# Designing a minibinder against Hcp

A phenylalanine on one of the target's strands offered a flat, oily face to the binder, with a valine nearby and a tyrosine farther along the site. That target was Hcp from Burkholderiaceae, the tube protein of the type VI secretion system.

The target sequence was: MADNGITIVLAGIEGENGEEKAALNVMNWNWGMSNYPQDRSDGGLSSGTAQVSGINFQKQFCKGSPIIMKYLTTGKHFSTGTLEMRKSTGKPTPEVFLKVDLTNVFVATYTTGSDGSTDEMVENVSLVFESMNVAYHPQKTPDGSLDAAIEFTYDRSTKKTGKE

The starting minibinder, 83 residues long, was: SLEEALRLLEELLREAAEAGVSPEAIEAFRQAFENIARAVFPNGESPLRIEDVVEVALGDARLAGYARDTDELYRLYQRIRNQ

Predicted starting complex, target first:
Amino acid sequence: MADNGITIVLAGIEGENGEEKAALNVMNWNWGMSNYPQDRSDGGLSSGTAQVSGINFQKQFCKGSPIIMKYLTTGKHFSTGTLEMRKSTGKPTPEVFLKVDLTNVFVATYTTGSDGSTDEMVENVSLVFESMNVAYHPQKTPDGSLDAAIEFTYDRSTKKTGKE
Amino acid sequence: SLEEALRLLEELLREAAEAGVSPEAIEAFRQAFENIARAVFPNGESPLRIEDVVEVALGDARLAGYARDTDELYRLYQRIRNQ
Repeated sequence: MADNGITIVLAGIEGENGEEKAALNVMNWNWGMSNYPQDRSDGGLSSGTAQVSGINFQKQFCKGSPIIMKYLTTGKHFSTGTLEMRKSTGKPTPEVFLKVDLTNVFVATYTTGSDGSTDEMVENVSLVFESMNVAYHPQKTPDGSLDAAIEFTYDRSTKKTGKE
Repeated sequence: SLEEALRLLEELLREAAEAGVSPEAIEAFRQAFENIARAVFPNGESPLRIEDVVEVALGDARLAGYARDTDELYRLYQRIRNQ
């Protein structure tokens, strides 16, 4: 399996050999959001509530897969999830340029199957979360190193309650 | 609660069918909503609310390619919410 530098850690899926958390290799993932204008009687538009999708990803079957199945079937949620994407910066180890931190992460769907080979079992997982933080590190022009993060935070509870 | 979420879903989808939302979009949204609601409300307590489930399911449907139907579903939901 080619390592594409994308991982997700879900708090509650432990690593091997005494590691606290296991990073799951992500083959691909997607997520989106949008804002719908609300109808107004004066002919204008007002900002609606943001529609933020769950996170969907594919991974290969691994030791964490039965744990994901357990969380789906029992209704447990992970307290946190962290998705990271890495790129080469000229250093020996690729660096994280995108980090997505999630809180209160529920497994909504899980599917898997085999094409008749035991070497390849691809899984599709959908996650629902309460909050997210996106941190993006732009690459600096002269040396290609990563700059400080530019961040976005979204929290369903505070947006719905009007908290400051 | 899951029961309240499923009642809202039934009302929303009934109005969506009356408004001419395609049966394919209705079924896709129903499946997404039910999967999310069951995951979020297994024992009645959750950090997420029914309105959060609606908004995630709408987001998922838009990502899946039902953007136009999703716009109509959102409008209908807002009408139900404001009753």

All the structures and binding effects here came from computation, not measurement. Each mutant was made from the best design so far, which I'll call the parent, and substitutions were always in the binder.

1. We began with L63M in helix 3, where leucine rested against the target's W31 and S53. Introduced into the parent, it produced no net change in predicted binding, so the parent stayed. Methionine lay along N30, W31 and G32, apparently trading one hydrophobic contact for a comparable one.

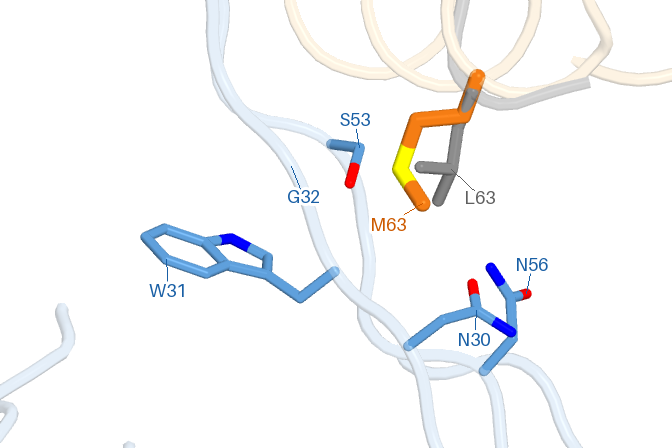
L63M is shown near N30, W31, G32 and S53, with the old side chain gray, the new one orange and target residues blue. The close-ups each come from a single predicted structure, whose polar contacts are dashed; only those that persist from model to model count as bonds in the text.

2. Next came D52E in helix 3, where aspartate lay against the target's R156. The computed verdict was strongly destabilizing for binding, and the mutant was dropped. It had no reliable placement on the target. Glutamate kept the charge, so its extra length was the suspect, but there were no contacts to check that against.

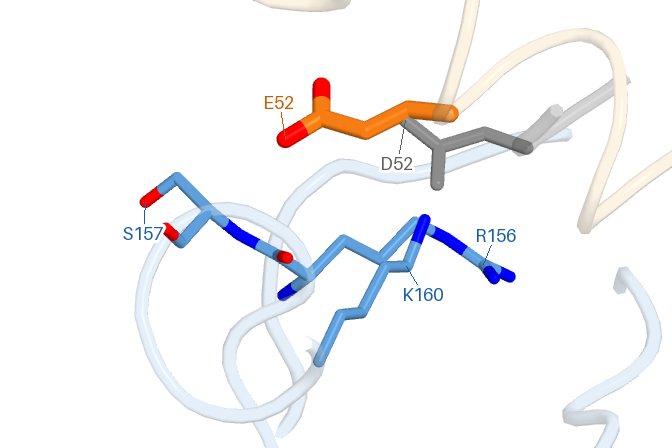
D52E is shown with the target's R156, S157 and K160.

3. This mutant combined D52E, beside the target's R156, with R62K and Q78M. R62 in helix 3 hydrogen-bonded to the target's S34 and Y36, and Q78 in helix 4 grazed Q38. When it came to this trio, predicted binding got worse, and the parent stayed. Lysine held only the S34 bond, methionine found no lasting partner, and the binder's R49 lost its bond to the R156 backbone. Those losses may have mattered. Yet E52 settled against R156 and K160, so the contacts left unexplained why it had fared worse alone.

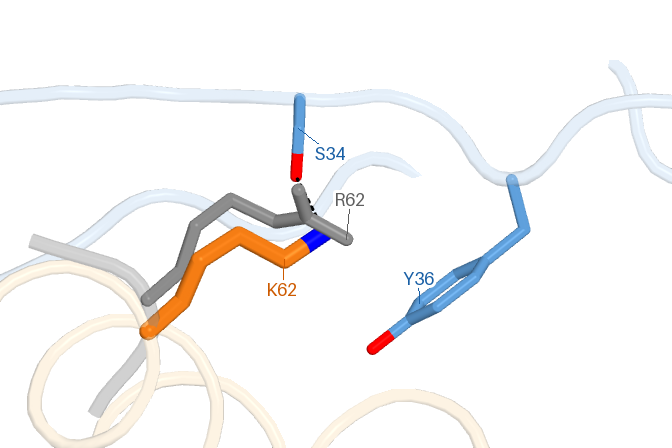
R62K is shown with the target's S34 and Y36.

4. Here the substitutions were S46D, L58F, R62P and Y74R. S46, in the loop after helix 2, brushed the target's F106; L58 in helix 3 met Q51; R62 bonded to S34 and Y36; and Y74 in helix 4 leaned on Y36 and Q51. This binder was predicted to underperform the parent badly and was discarded. No trustworthy complex emerged. Proline could have disrupted helix 3, and an aromatic contact had been removed, but no single cause could be isolated.

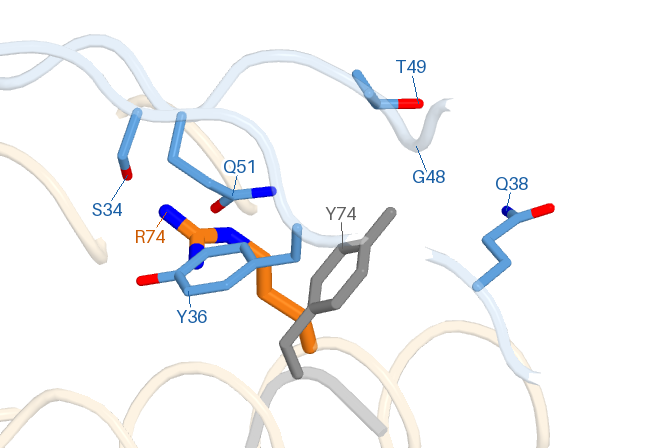
Y74R is shown laid onto the earlier design's pose, near the target's Y36, Q38 and Q51.

5. Then came A39S, E51F, R62I and Q78G. A39 in helix 2 lightly touched the target around F106, E51 in helix 3 grazed K160, R62 bonded to S34 and Y36, and Q78 brushed Q38. If these went in, the prediction said, binding would weaken sharply, so the parent stayed. The binder's position was left uncertain. Isoleucine could not make arginine's hydrogen bonds, and glycine tends to loosen helices; either might have contributed.

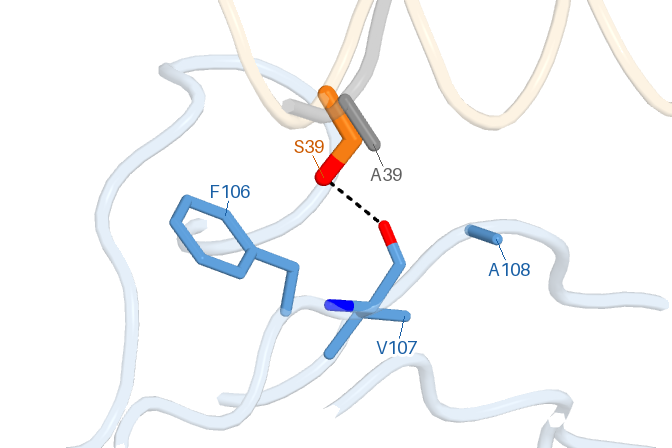
A39S is shown with the target's F106, V107 and A108.

6. This mutant carried N43G, L48F, L63Q and T70A. In the loop, N43 had no regular partner, while L48 touched the target's F106 and E130. L63 met W31 and S53, and T70 in helix 4 met Y36. Of the two, parent and mutant, neither was the better predicted binder, and the parent was kept. F48 spread across F106, V128, F129 and R156, but Q63 made only glancing contact, A70 let go of Y36, and R62 lost its S34 bond. Gains and losses may have cancelled.

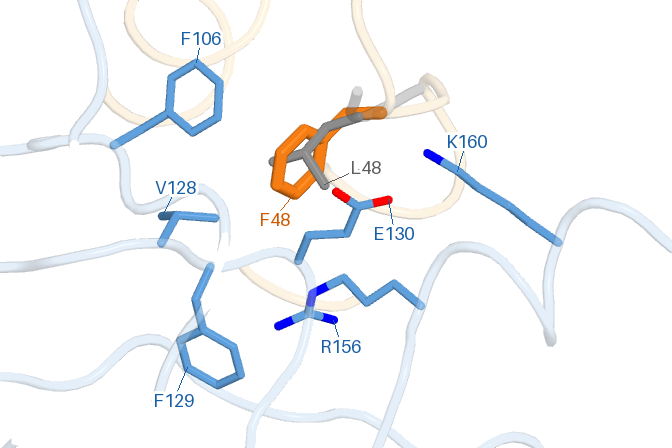
L48F is shown with the target's F106, V128, F129, E130 and R156.

7. L48F appeared again, now with A39E and R62E. The old leucine touched the target's F106 and E130, the alanine skimmed the F106 strand, and the arginine bonded to S34 and Y36. Introduced into the parent, the set produced a loss in predicted binding and was left behind. F48 made the same broad contact, and E62 kept bonds to both partners. E39, however, pressed a charge against the hydrophobic L72, F106 and V107, while the binder's P42, P47 and R49 each lost a contact. That poorly suited charge was a plausible culprit.

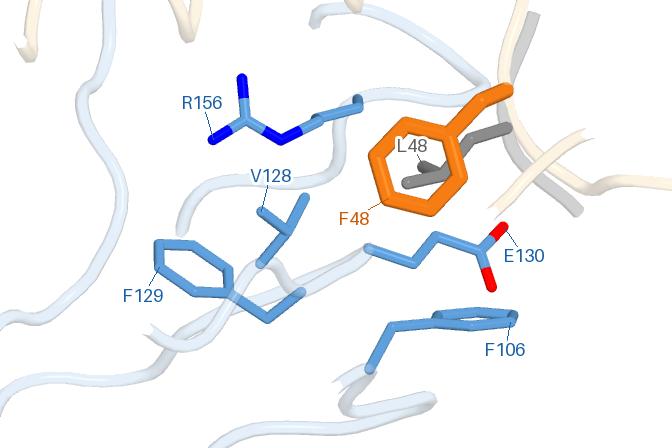
L48F is shown among the target's F106, V128, F129 and R156.

8. Next were L48M, R49V and E55G. L48 lay on the target's F106 and E130, its loop neighbor R49 bonded to the R156 backbone, and E55 in helix 3 touched T49 and Q51. The computed verdict was destabilizing for binding, so the parent stayed. M48 shifted to V128 and R156, V49 had no stable partner, and G55 kept only faint contact. The binder's P47 also left F106. Loosening the loop's hold on that ring probably outweighed the contacts gained elsewhere.

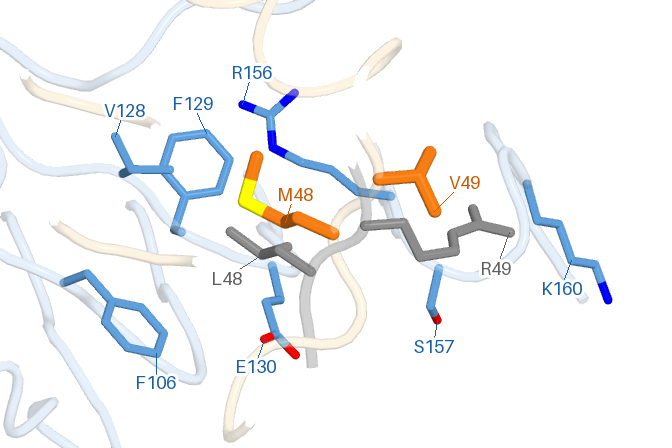
L48M and R49V are shown near the target's F106, V128, E130 and R156.

9. This mutant combined P42A, D60E, L63M and Q78S. P42 in helix 2 touched the target's G75, D60 in helix 3 bonded to the G54 backbone, L63 met W31 and S53, and Q78 grazed Q38. When it came to these four, predicted binding got better, and all passed into the new parent. The longer E60 reached N56 for a hydrogen bond, and the binder's N43 gained one to the G75 backbone. A42 and M63 touched only lightly, and S78 had no steady partner. The new bonds were a reasonable explanation, though none was tested separately.

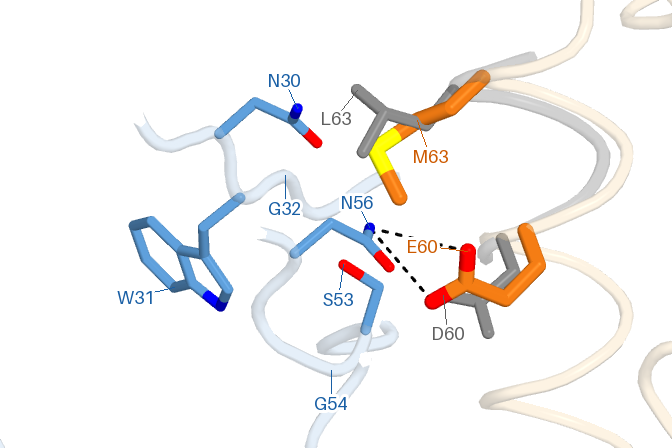
L63M and D60E are shown near the target's W31, S53, G54 and N56.

10. Then came L48M, G59N and E60W. L48 now touched the target's F106, E130 and R156, G59 in helix 3 skimmed S53, and E60 bonded to N56. This binder was predicted to fall far short of the parent and was dropped. No dependable bound arrangement was found. Larger side chains at 59 and 60 may have crowded the target while sacrificing glutamate's bond.

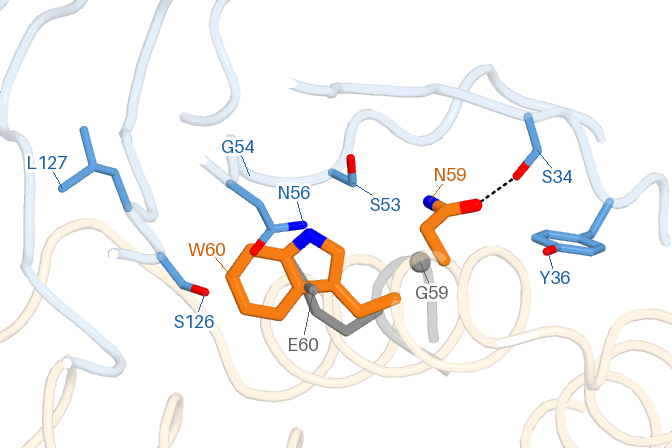
E60W and G59N are shown near the target's S53, G54 and N56.

11. Here we had S1G, P47F, V56A and T70A. The terminal S1 had no lasting contact, P47 in the loop touched the target's N104 and F106, V56 in helix 3 sat on V128, and T70 brushed Y36. If these were introduced, binding was expected to weaken, so the parent stayed. F47 added contacts with H77 and E130, but A56 only skimmed V128 and A70 lost Y36. The thinner hydrophobic contact at 56 may have cost more than the ring supplied.

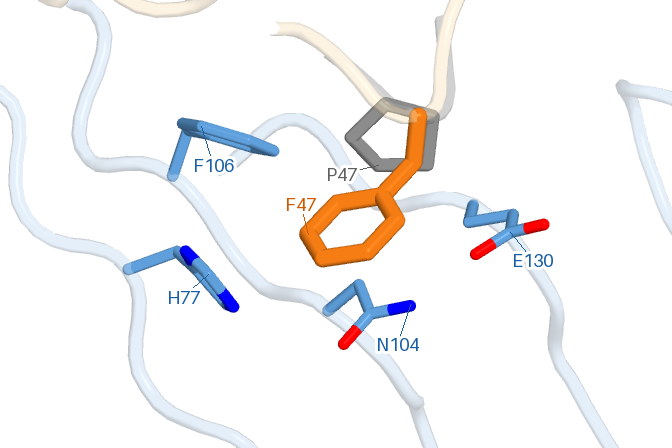
P47F is shown with the target's H77, N104, F106 and E130.

12. This mutant carried V40L, V56W and D71A. V40 in helix 2 rested on the target's F106, V56 on V128, and D71 in helix 4 grazed Y36. Of the two, the parent was by far the better predicted binder, and it stayed. The mutant could not be placed with confidence. Tryptophan may have been too bulky beside V128, although leucine could also have crowded F106.

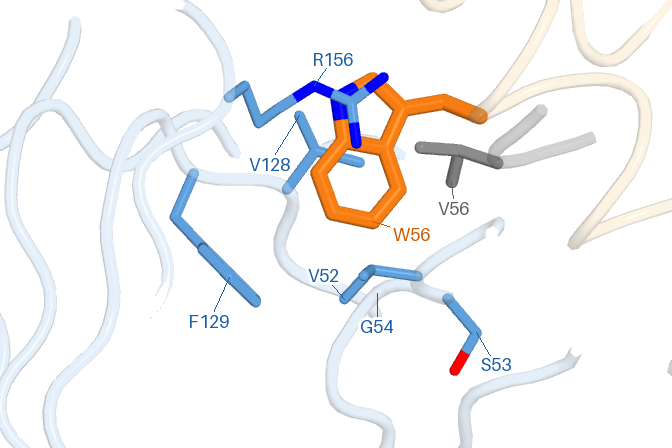
V56W is shown near the target's V52, S53, V128 and R156.

13. Next came P47F, L48F and V56I. The proline touched the target's N104 and F106, the leucine F106, E130 and R156, and the valine V128. Introduced into the parent, they produced a gain in predicted binding, and all three were carried forward. F47 covered H77, N104, F106 and E130, with a backbone bond to K160. F48 spanned F106, V128, F129 and R156, while I56 reached both V128 and R156. Together they seemed to fill this patch better, even though the binder's R62 lost S34.

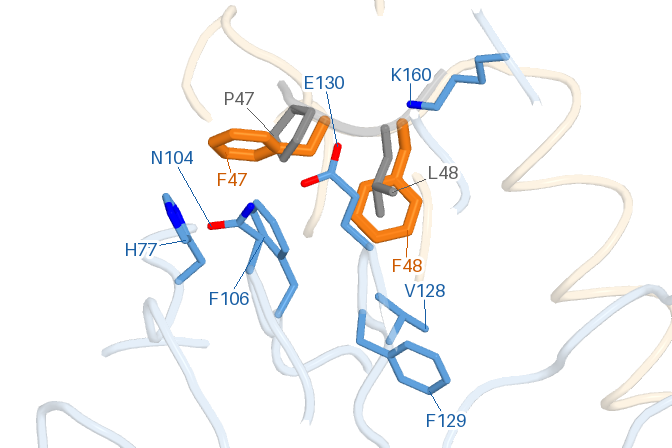
L48F and P47F are shown with the target's H77, N104, F106, V128 and F129.

14. A32L changed a helix 2 residue that had no consistent contact with the target. The computed verdict was stabilizing for binding, and this became the parent. Leucine made no steady contact either. The binder's R49 moved away from the like-charged K160 on the target, and F47 lost its backbone bond there. Better packing within the binder was conceivable, but the contacts did not clearly explain the gain.

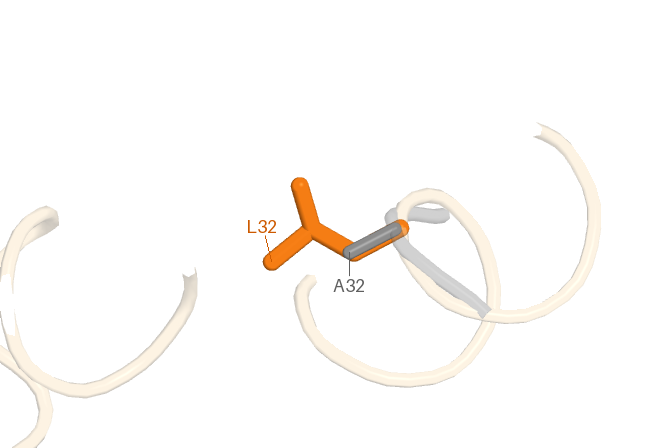
A32L is shown with no target residue close enough to be drawn.

15. This mutant combined E15A, F47P, M63Q and R81E. E15 in helix 1 had no regular partner, F47 covered the target's H77, N104, F106 and E130, M63 met W31 and S53, and R81 in helix 4 brushed L45. When it came to this set, predicted binding got worse, and the parent stayed. P47 gave up H77, Q63 exchanged packing for a bond to S53, and E81 lost its light contact. Removing the ring at 47 was a plausible cost, though it was not isolated.

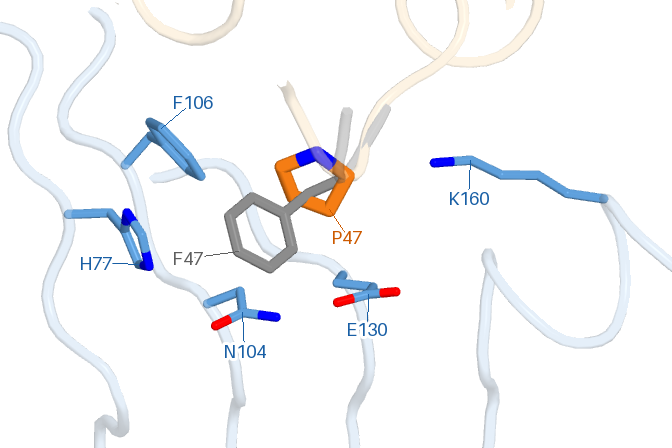
F47P is shown with the target's H77, N104, F106 and E130.

The best design overall was mutant 14, which carried A32L, P42A, P47F, L48F, V56I, D60E, L63M and Q78S. It formed a confidently modelled interface and was predicted to bind far better than the start.

Its sequence was: SLEEALRLLEELLREAAEAGVSPEAIEAFRQLFENIARAVFANGESFFRIEDVVEIALGEARMAGYARDTDELYRLYSRIRNQ

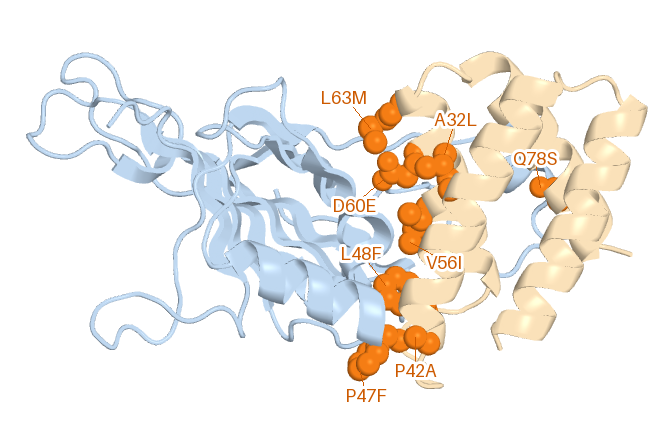
The whole final complex is shown with the target pale blue, the binder pale orange and the side chains that differ from the start as orange spheres.

So what did this target want? The predictions favored hydrophobic cover over its F106 and V128, supplied by the binder's I36 and V40, phenylalanines at 47 and 48, and a medium-sized branched residue at 56. The rings helped when they arrived together with I56. Away from the interface, leucine at 32 was favored too.

Around that core, the predictions favored polar partners: the binder's N43 for the target's T74 and G75 backbone, E45 for H77, E60 for G54 and N56, and D52 and E55 for salt bridges to K159. The binder's R62 and Y74 held the target's Y36, while leucine or methionine served at 63, beside W31.

The clearest thing to avoid was lengthening D52 to glutamate. More tentatively, since these came in combinations, the predictions disfavored alanine or tryptophan at 56, added bulk at 59 and 60, a charge at 39, proline at 62, and stripping the side-chain contacts from 49 and 55.